A binder for SdhE, an FAD assembly factor from Alphaproteobacteria, faces a chemically mixed site, where helices and loops set greasy side chains beside charges of both signs. Covering hydrocarbon is usually favorable, but any polar group buried along with it loses its water and needs a new partner.

The target sequence is: MTSEKLSNRARRLIYQASYTGMKETDLLLGHFAKVHLPDLNDNELDDFEALLKVGDPIIYAWVMEKEPVPMHYNTRVFQLIKKFKKI

The starting binder, a nanobody numbered sequentially along its chain, is: QVQLQESGGGLVQPGGSLRLSCAASGSISRLYATGWYRQVPGKERELVATILDGGITLFADSARGRFTISRGNAKNTVYLQMNNLKPEDTAVYYCWSKISAGIFRMTWGQGTQVTVSS

Modelled complex:
Amino acid sequence: MTSEKLSNRARRLIYQASYTGMKETDLLLGHFAKVHLPDLNDNELDDFEALLKVGDPIIYAWVMEKEPVPMHYNTRVFQLIKKFKKI
Amino acid sequence: QVQLQESGGGLVQPGGSLRLSCAASGSISRLYATGWYRQVPGKERELVATILDGGITLFADSARGRFTISRGNAKNTVYLQMNNLKPEDTAVYYCWSKISAGIFRMTWGQGTQVTVSS
Repeated sequence: MTSEKLSNRARRLIYQASYTGMKETDLLLGHFAKVHLPDLNDNELDDFEALLKVGDPIIYAWVMEKEPVPMHYNTRVFQLIKKFKKI
Repeated sequence: QVQLQESGGGLVQPGGSLRLSCAASGSISRLYATGWYRQVPGKERELVATILDGGITLFADSARGRFTISRGNAKNTVYLQMNNLKPEDTAVYYCWSKISAGIFRMTWGQGTQVTVSS
């Protein structure tokens, strides 16, 4: 896997995470993506992209622990997002 | 650009059923996740049900076993079937969807009232 391909994919996902349309998740996921996506491998990028498709209300509920995250989505990337949650 | 239109709300007696529809229109290439939340005035909104891109469904505990969620085949439409309705199901129900229209975007409906009263 070339670093150029990973960088292009990461740039696209950073843009998508920053402009999802729900304020709370735009800030959280957008900032997370800028910091972490350059260092994620392809499988981890797949996991992040899968989270973006879940829908912002669901991601928010999982991150804020209002609803339990299903095992399929409880990935290393999801755990990194929870740690990244701003204070 | 992309709009969600809810329909199917109304007044129903306890034990009854309603079917809500959420139809997307506009320039979209795909609906990914689509779901419903509900809100009673003065209370926090509650996620009710979600259908993911692969067809996996997620339900709040309050809806599990009574509600089902499904996709319509050709129309970018999602249905929420609500059975055995109870007074505590009374709320405004809002549809939401994660769509692809060049980029991943959230879209919300304007809400439809469901009232369960004897």

All structures and verdicts on binding here come from computed models of the interface, and none from experiment. Each mutant is compared with the parent sequence, the best design up to that point.

Y32D with L52V is predicted to destabilize the complex severely. In the parent sequence, Tyr32 of CDR1 lies against the target's Lys53, and Leu52 of CDR2 against its Val54 and Tyr73. The mutant has no reliable binding mode. Aspartate might seem a natural partner for lysine, but it probably cannot replace a ring lying along that side chain.

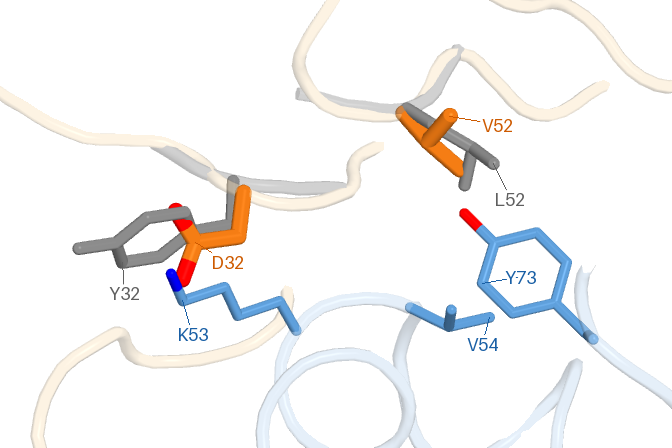
L52V and Y32D, laid onto the parent's pose near target Lys53, Val54 and Tyr73, with old side chains gray, new ones orange and target residues blue. Only one of the repeated predictions is pictured each time, with dashes for its possible hydrogen bonds; the description keeps to bonds found in a majority of the models.

The triple mutant Y32R, F104D, M106S is predicted to be very harmful, and yields no dependable pose. In CDR3, Phe104 had covered the target's Gln16, Glu49, Leu52 and Lys53, while Met106 lay across its Thr20, Gly21 and Gly55 to Pro57. Likely costs are the lost nonpolar surface and like charges, with arginine near target Lys53 and aspartate near target Glu49.

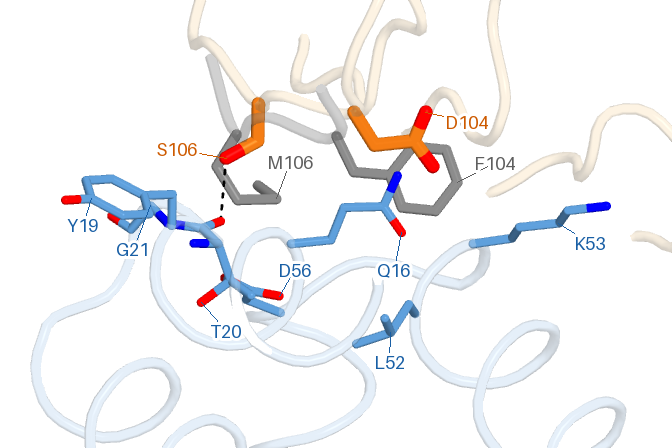
M106S and F104D, with target Gln16, Thr20, Gly21, Lys53 and Asp56.

Together, Y32F and F104W are predicted to stabilize the complex, and they enter the parent sequence. The binder's Phe32 still meets target Lys53, so the hydroxyl appears dispensable. Its Trp104 has the same neighbors as the phenylalanine and may cover them more fully, though neither mutation is tested alone. Meanwhile, binder Lys98 loses a hydrogen bond to the backbone of target Leu52, and binder Ile103 leaves target Gln16.

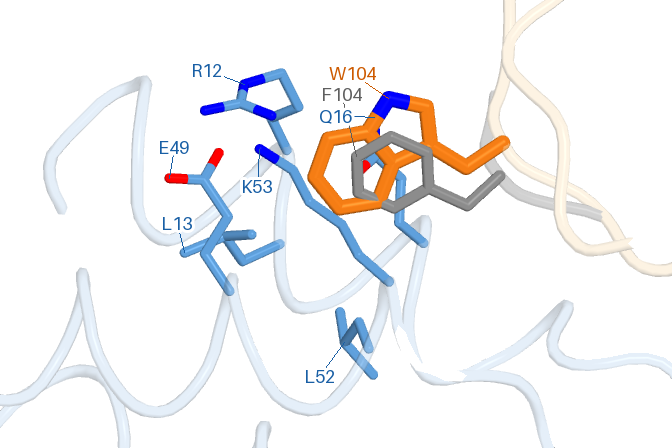
F104W among target Gln16, Glu49, Leu52 and Lys53.

Combining L52F, L58Y and W104Y is predicted to be harmful. The binder's Phe52 trades target Tyr73 for Ile58, and its Tyr58 leaves that isoleucine to hydrogen bond with target Trp62 and the backbone of Pro68. Binder Tyr104 adds a hydrogen bond to target Glu49. These bonds may not repay the cost of shedding water and rearranging nonpolar contacts.

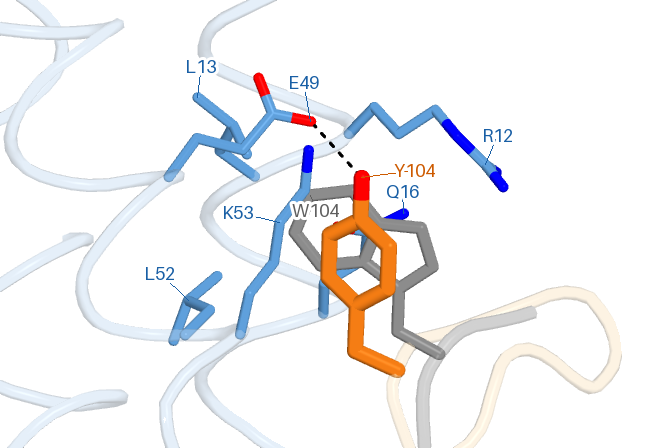
W104Y among target Gln16, Glu49, Leu52 and Lys53.

A33D plus W96F is predicted to destabilize the complex greatly, leaving its geometry uncertain. Ala33 of CDR1 sat against target Val54, an awkward place for a carboxylate. At the base of CDR3, Trp96 covered the target's Gly55, Pro57 and Ile58, which a smaller ring may not span.

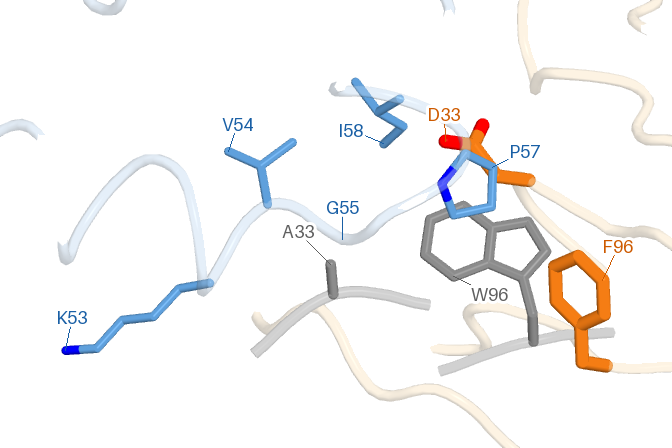
W96F and A33D beside target Val54, Gly55, Pro57 and Ile58.

Pairing L52R with R105N is predicted to do serious harm, and no credible pose emerges. The binder's Arg105 had no lasting contact with the target, so suspicion falls on position 52, where a charge replaces leucine beside target Val54 and Tyr73.

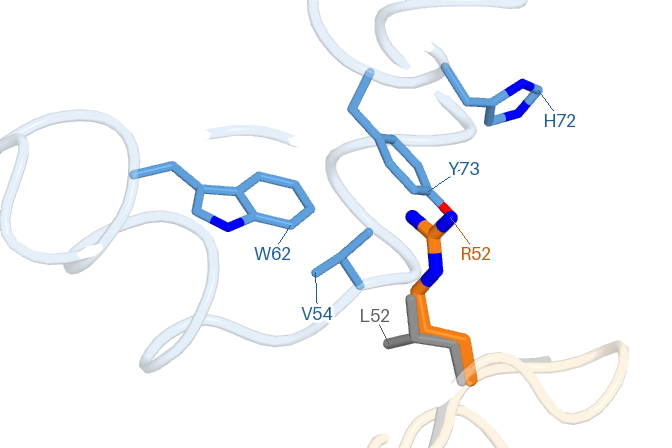
L52R, laid onto the parent's pose near target Val54, Trp62, His72 and Tyr73.

For F32W with W96F, the prediction is a large destabilization, with no well-defined complex. Both binder positions stay aromatic, so ring size may matter: the indole could crowd target Lys53, or the phenyl could leave target Pro57 and Ile58 poorly covered.

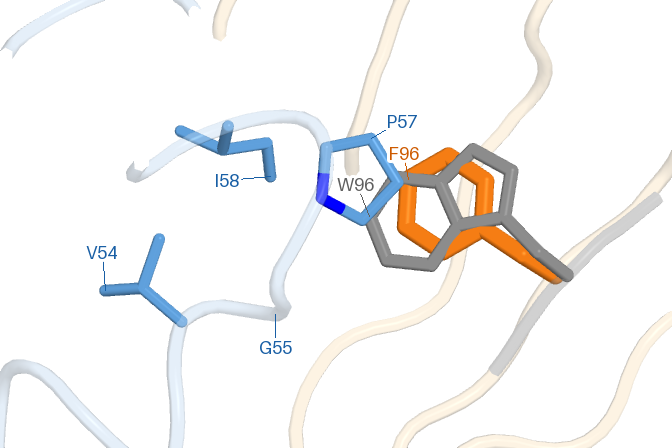
W96F facing target Val54, Gly55, Pro57 and Ile58.

F32K, I103T and W104Q are jointly predicted to be very harmful. The original side chains rested on the target's Lys53, its Tyr15 and its patch around Leu52, respectively. With all of them made more polar the mutant finds no trustworthy pose, plausibly because little is left to bury.

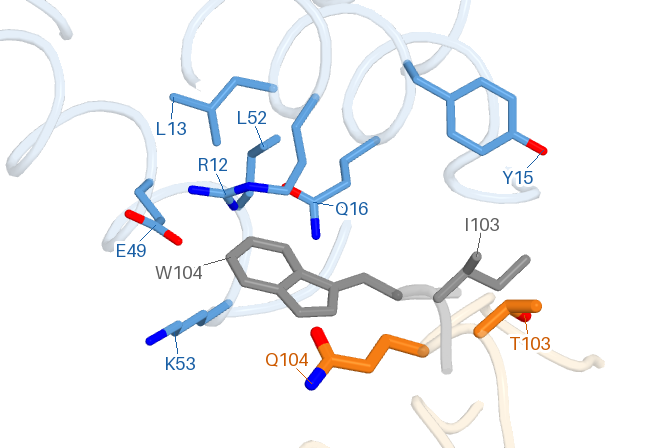
W104Q and I103T, with target Tyr15, Gln16, Glu49, Leu52 and Lys53.

The CDR3 mutant K98Q, I103P, M106Y is predicted to destabilize the complex sharply, and its placement is unresolved. Glutamine cannot reproduce the salt bridge from binder Lys98 to target Asp56. Proline may also distort the loop, and tyrosine may fit badly where methionine lay against target Gly21 and Gly55.

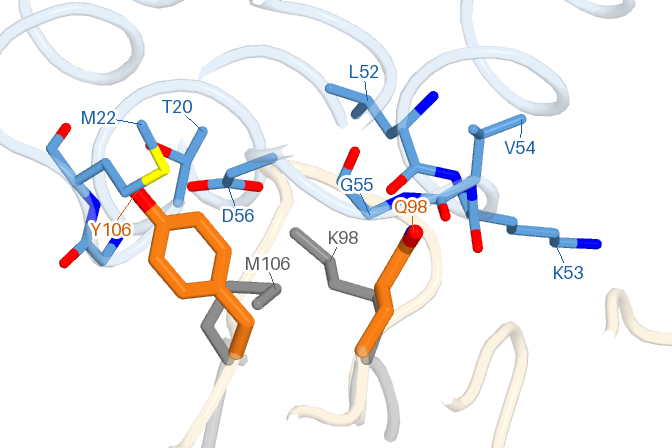
M106Y and K98Q, laid onto the parent's pose near target Gly21, Lys53, Gly55 and Asp56.

L52T with L58P is predicted to be harmless but no real help, so the parent sequence stays. The binder's Thr52 gives up target Val54 and Tyr73, and its Pro58 only grazes target Ile58 and Trp62. New hydrogen bonds, from binder Lys98 to the backbone of target Leu52 and from binder Trp104 to target Gln16, may compensate. This tolerance suggests that Y32D was more costly than L52V in the first mutant.

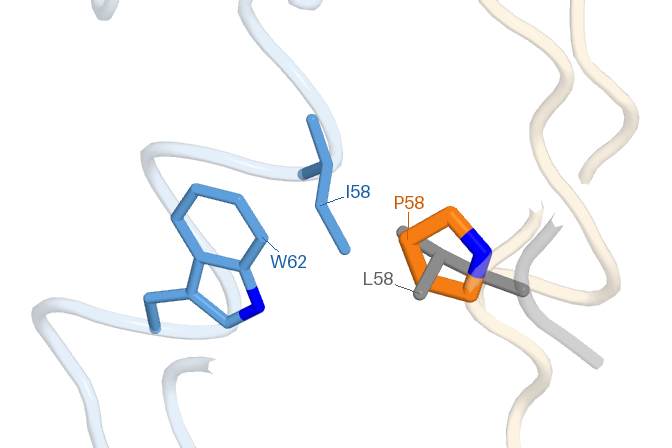
L58P near target Ile58 and Trp62.

Introducing W96L and I103M is predicted to be highly harmful, and no convincing pose results. Methionine is a mild substitute for the isoleucine beside target Tyr15. The likelier cause is leucine, which keeps tryptophan's greasiness but lacks its broad face for target Gly55, Pro57 and Ile58.

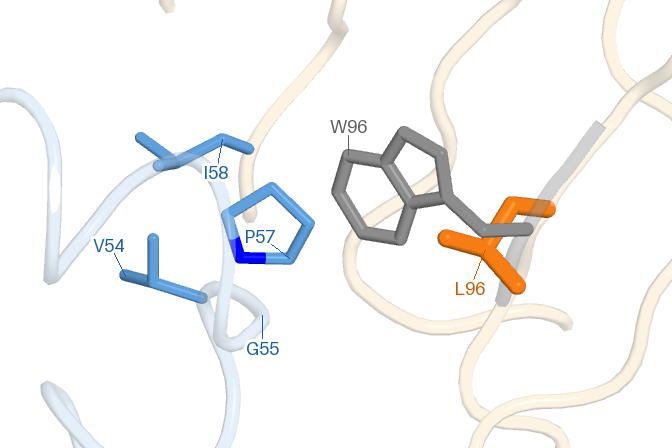
W96L facing target Val54, Gly55, Pro57 and Ile58.

A33S and M106R are predicted to stabilize the complex strongly, and both are carried forward. The binder's Ser33 keeps alanine's contact with target Val54 while hydrogen bonding to the backbone of Lys53 and Val54. Its Arg106 gives up methionine's contacts with target Gly55 and Pro57 but forms a salt bridge to Asp56, as binder Lys98 loses its own. Both polar groups find partners, which probably explains the gain, even though binder Arg30 now sits near the like charge of target Lys53.

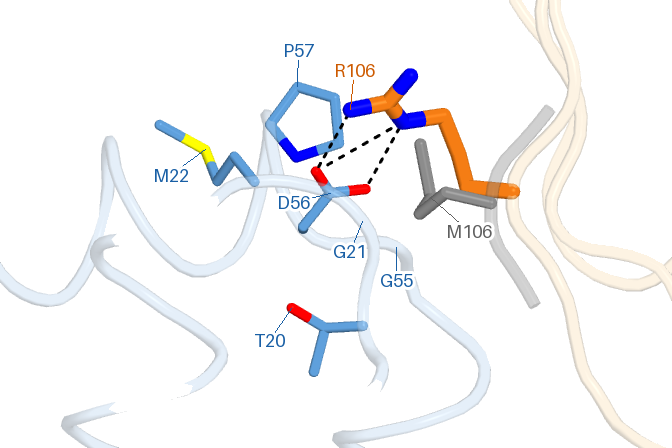
M106R beside target Thr20, Gly21, Gly55, Asp56 and Pro57.

With L58D, W96L and W104E, the complex is predicted to be greatly destabilized, and its arrangement is in doubt. The binder's Leu58 only brushed the target, so losing both tryptophans probably matters more, especially with a glutamate arriving near target Glu49.

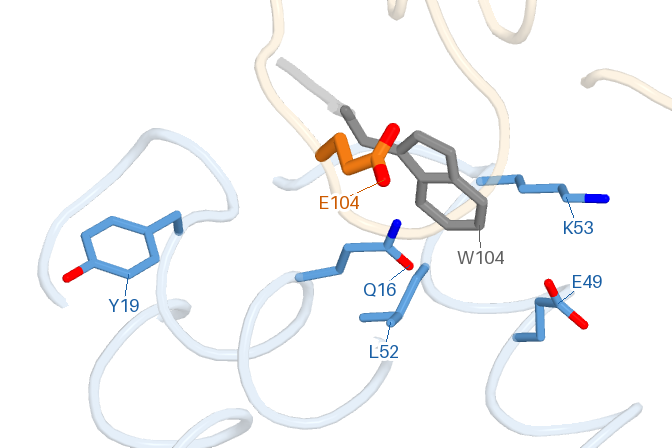
W104E, laid onto the parent's pose near target Gln16, Glu49, Leu52 and Lys53.

W104Y with R106S is predicted to be very harmful. The binder's Tyr104 again hydrogen bonds to target Glu49. Its Ser106 replaces arginine's salt bridge with hydrogen bonds to target Asp56 and the backbone of Thr20, and its Lys98 regains the bridge to Asp56. These polar contacts apparently fail to make up for two smaller side chains.

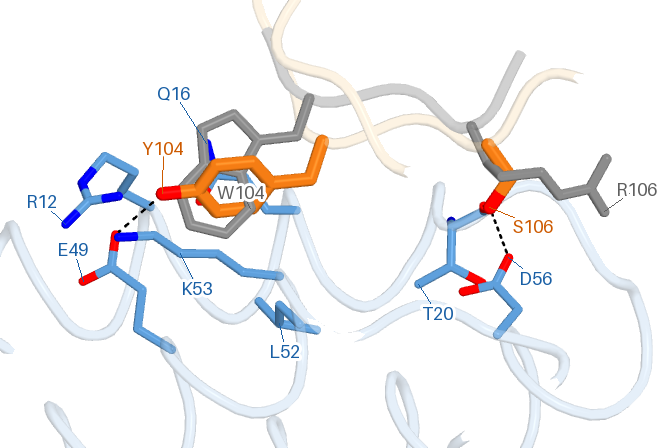
W104Y and R106S, with target Gln16, Thr20, Glu49, Lys53 and Asp56.

The mutations S33H and K98Y are predicted to destabilize the complex badly, leaving no reliable pose. Binder Ser33 sat close to the backbone of target Lys53 and Val54, and binder Lys98 ran alongside target Lys53 and Gly55. Rings may be too bulky for such close quarters.

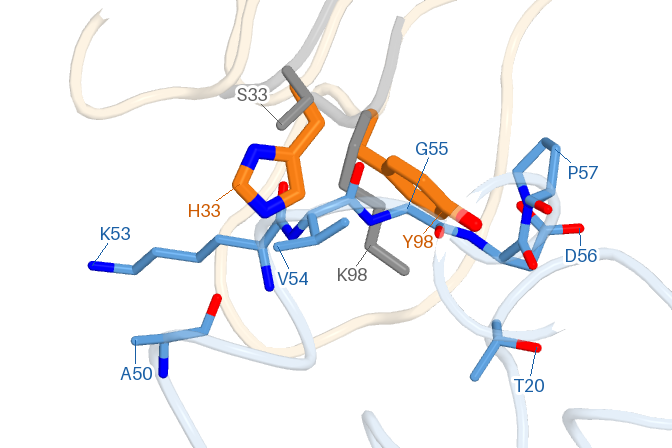
K98Y and S33H, laid onto the parent's pose near target Lys53, Val54, Gly55 and Asp56.

T50A, G54H and R105I together are predicted to be helpful, and they join the parent sequence. In CDR2, Ala50 keeps threonine's contact with target Ile58, and His54 skims target His72 where glycine skimmed Tyr73. Binder Ile105, like the arginine, makes no persistent contact. Binder Leu52 regains target Val54, which it had lost with A33S and M106R, while Ser33 loses its main-chain bond to target Lys53. These small shifts do not clearly explain the gain.

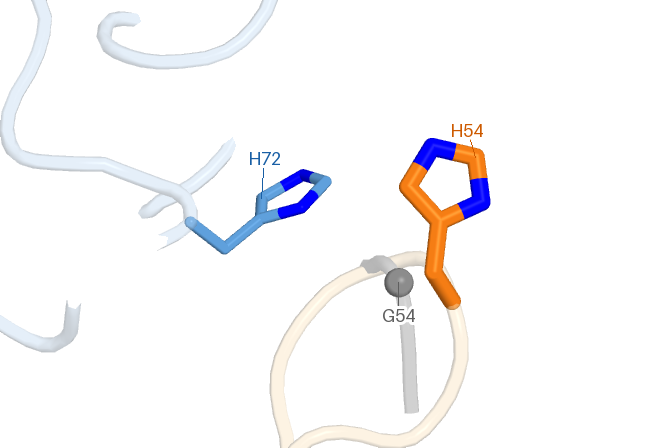
G54H near target His72.

F32Y, K98L and R106F are predicted to destabilize the complex markedly. The binder's Tyr32 and Leu98 still touch target Lys53, but the leucine misses Gly55. Its Phe106 lies on target Thr20, Gly21 and Pro57 with no salt bridge, and its Asp61 approaches the like charge of target Glu67. Leaving target Asp56 without either positive partner is the likely main cost.

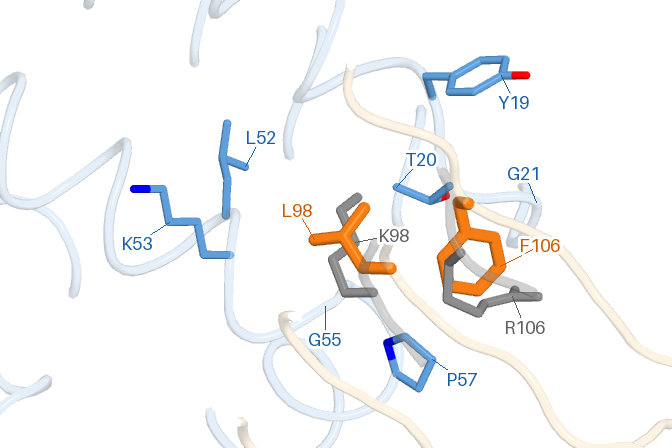
R106F and K98L, with target Thr20, Gly21, Lys53, Gly55 and Pro57.

The best design carries Y32F, A33S, T50A, G54H, F104W, R105I and M106R, and is predicted to form a much more stable complex than the starting nanobody, with a confidently modelled interface.

Its sequence is: QVQLQESGGGLVQPGGSLRLSCAASGSISRLFSTGWYRQVPGKERELVAAILDHGITLFADSARGRFTISRGNAKNTVYLQMNNLKPEDTAVYYCWSKISAGIWIRTWGQGTQVTVSS

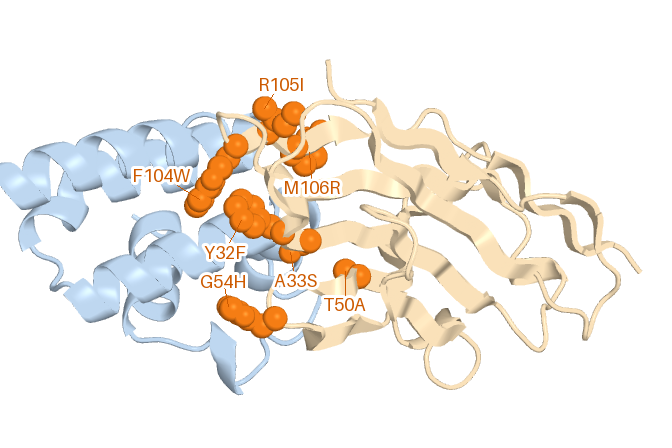
The final complex, with the target pale blue, the binder pale orange and side chains that differ from the start as orange spheres.

The predictions favor a binder that covers the target's stretch from Leu52 to Ile58 with aromatic rings and well-partnered polar groups. They favor Trp96 over the target's Pro57 and Ile58, Trp104 over its Gln16, Glu49, Leu52 and Lys53, and Phe32 along that lysine. Binder position 33 suits a small hydrogen-bonding side chain facing the target backbone, 106 an arginine for target Asp56, and 98 a lysine beside target Lys53 and Gly55. CDR2 seems more forgiving, with modest nonpolar side chains meeting target Val54, Ile58 and Tyr73.

The predictions disfavor shrinking either tryptophan, placing charges at binder positions 32, 33, 52 or 104, trading nonpolar coverage for extra hydrogen bonds, and leaving target Asp56 unpaired. Because the mutations always come in combination, each single-position preference remains an inference.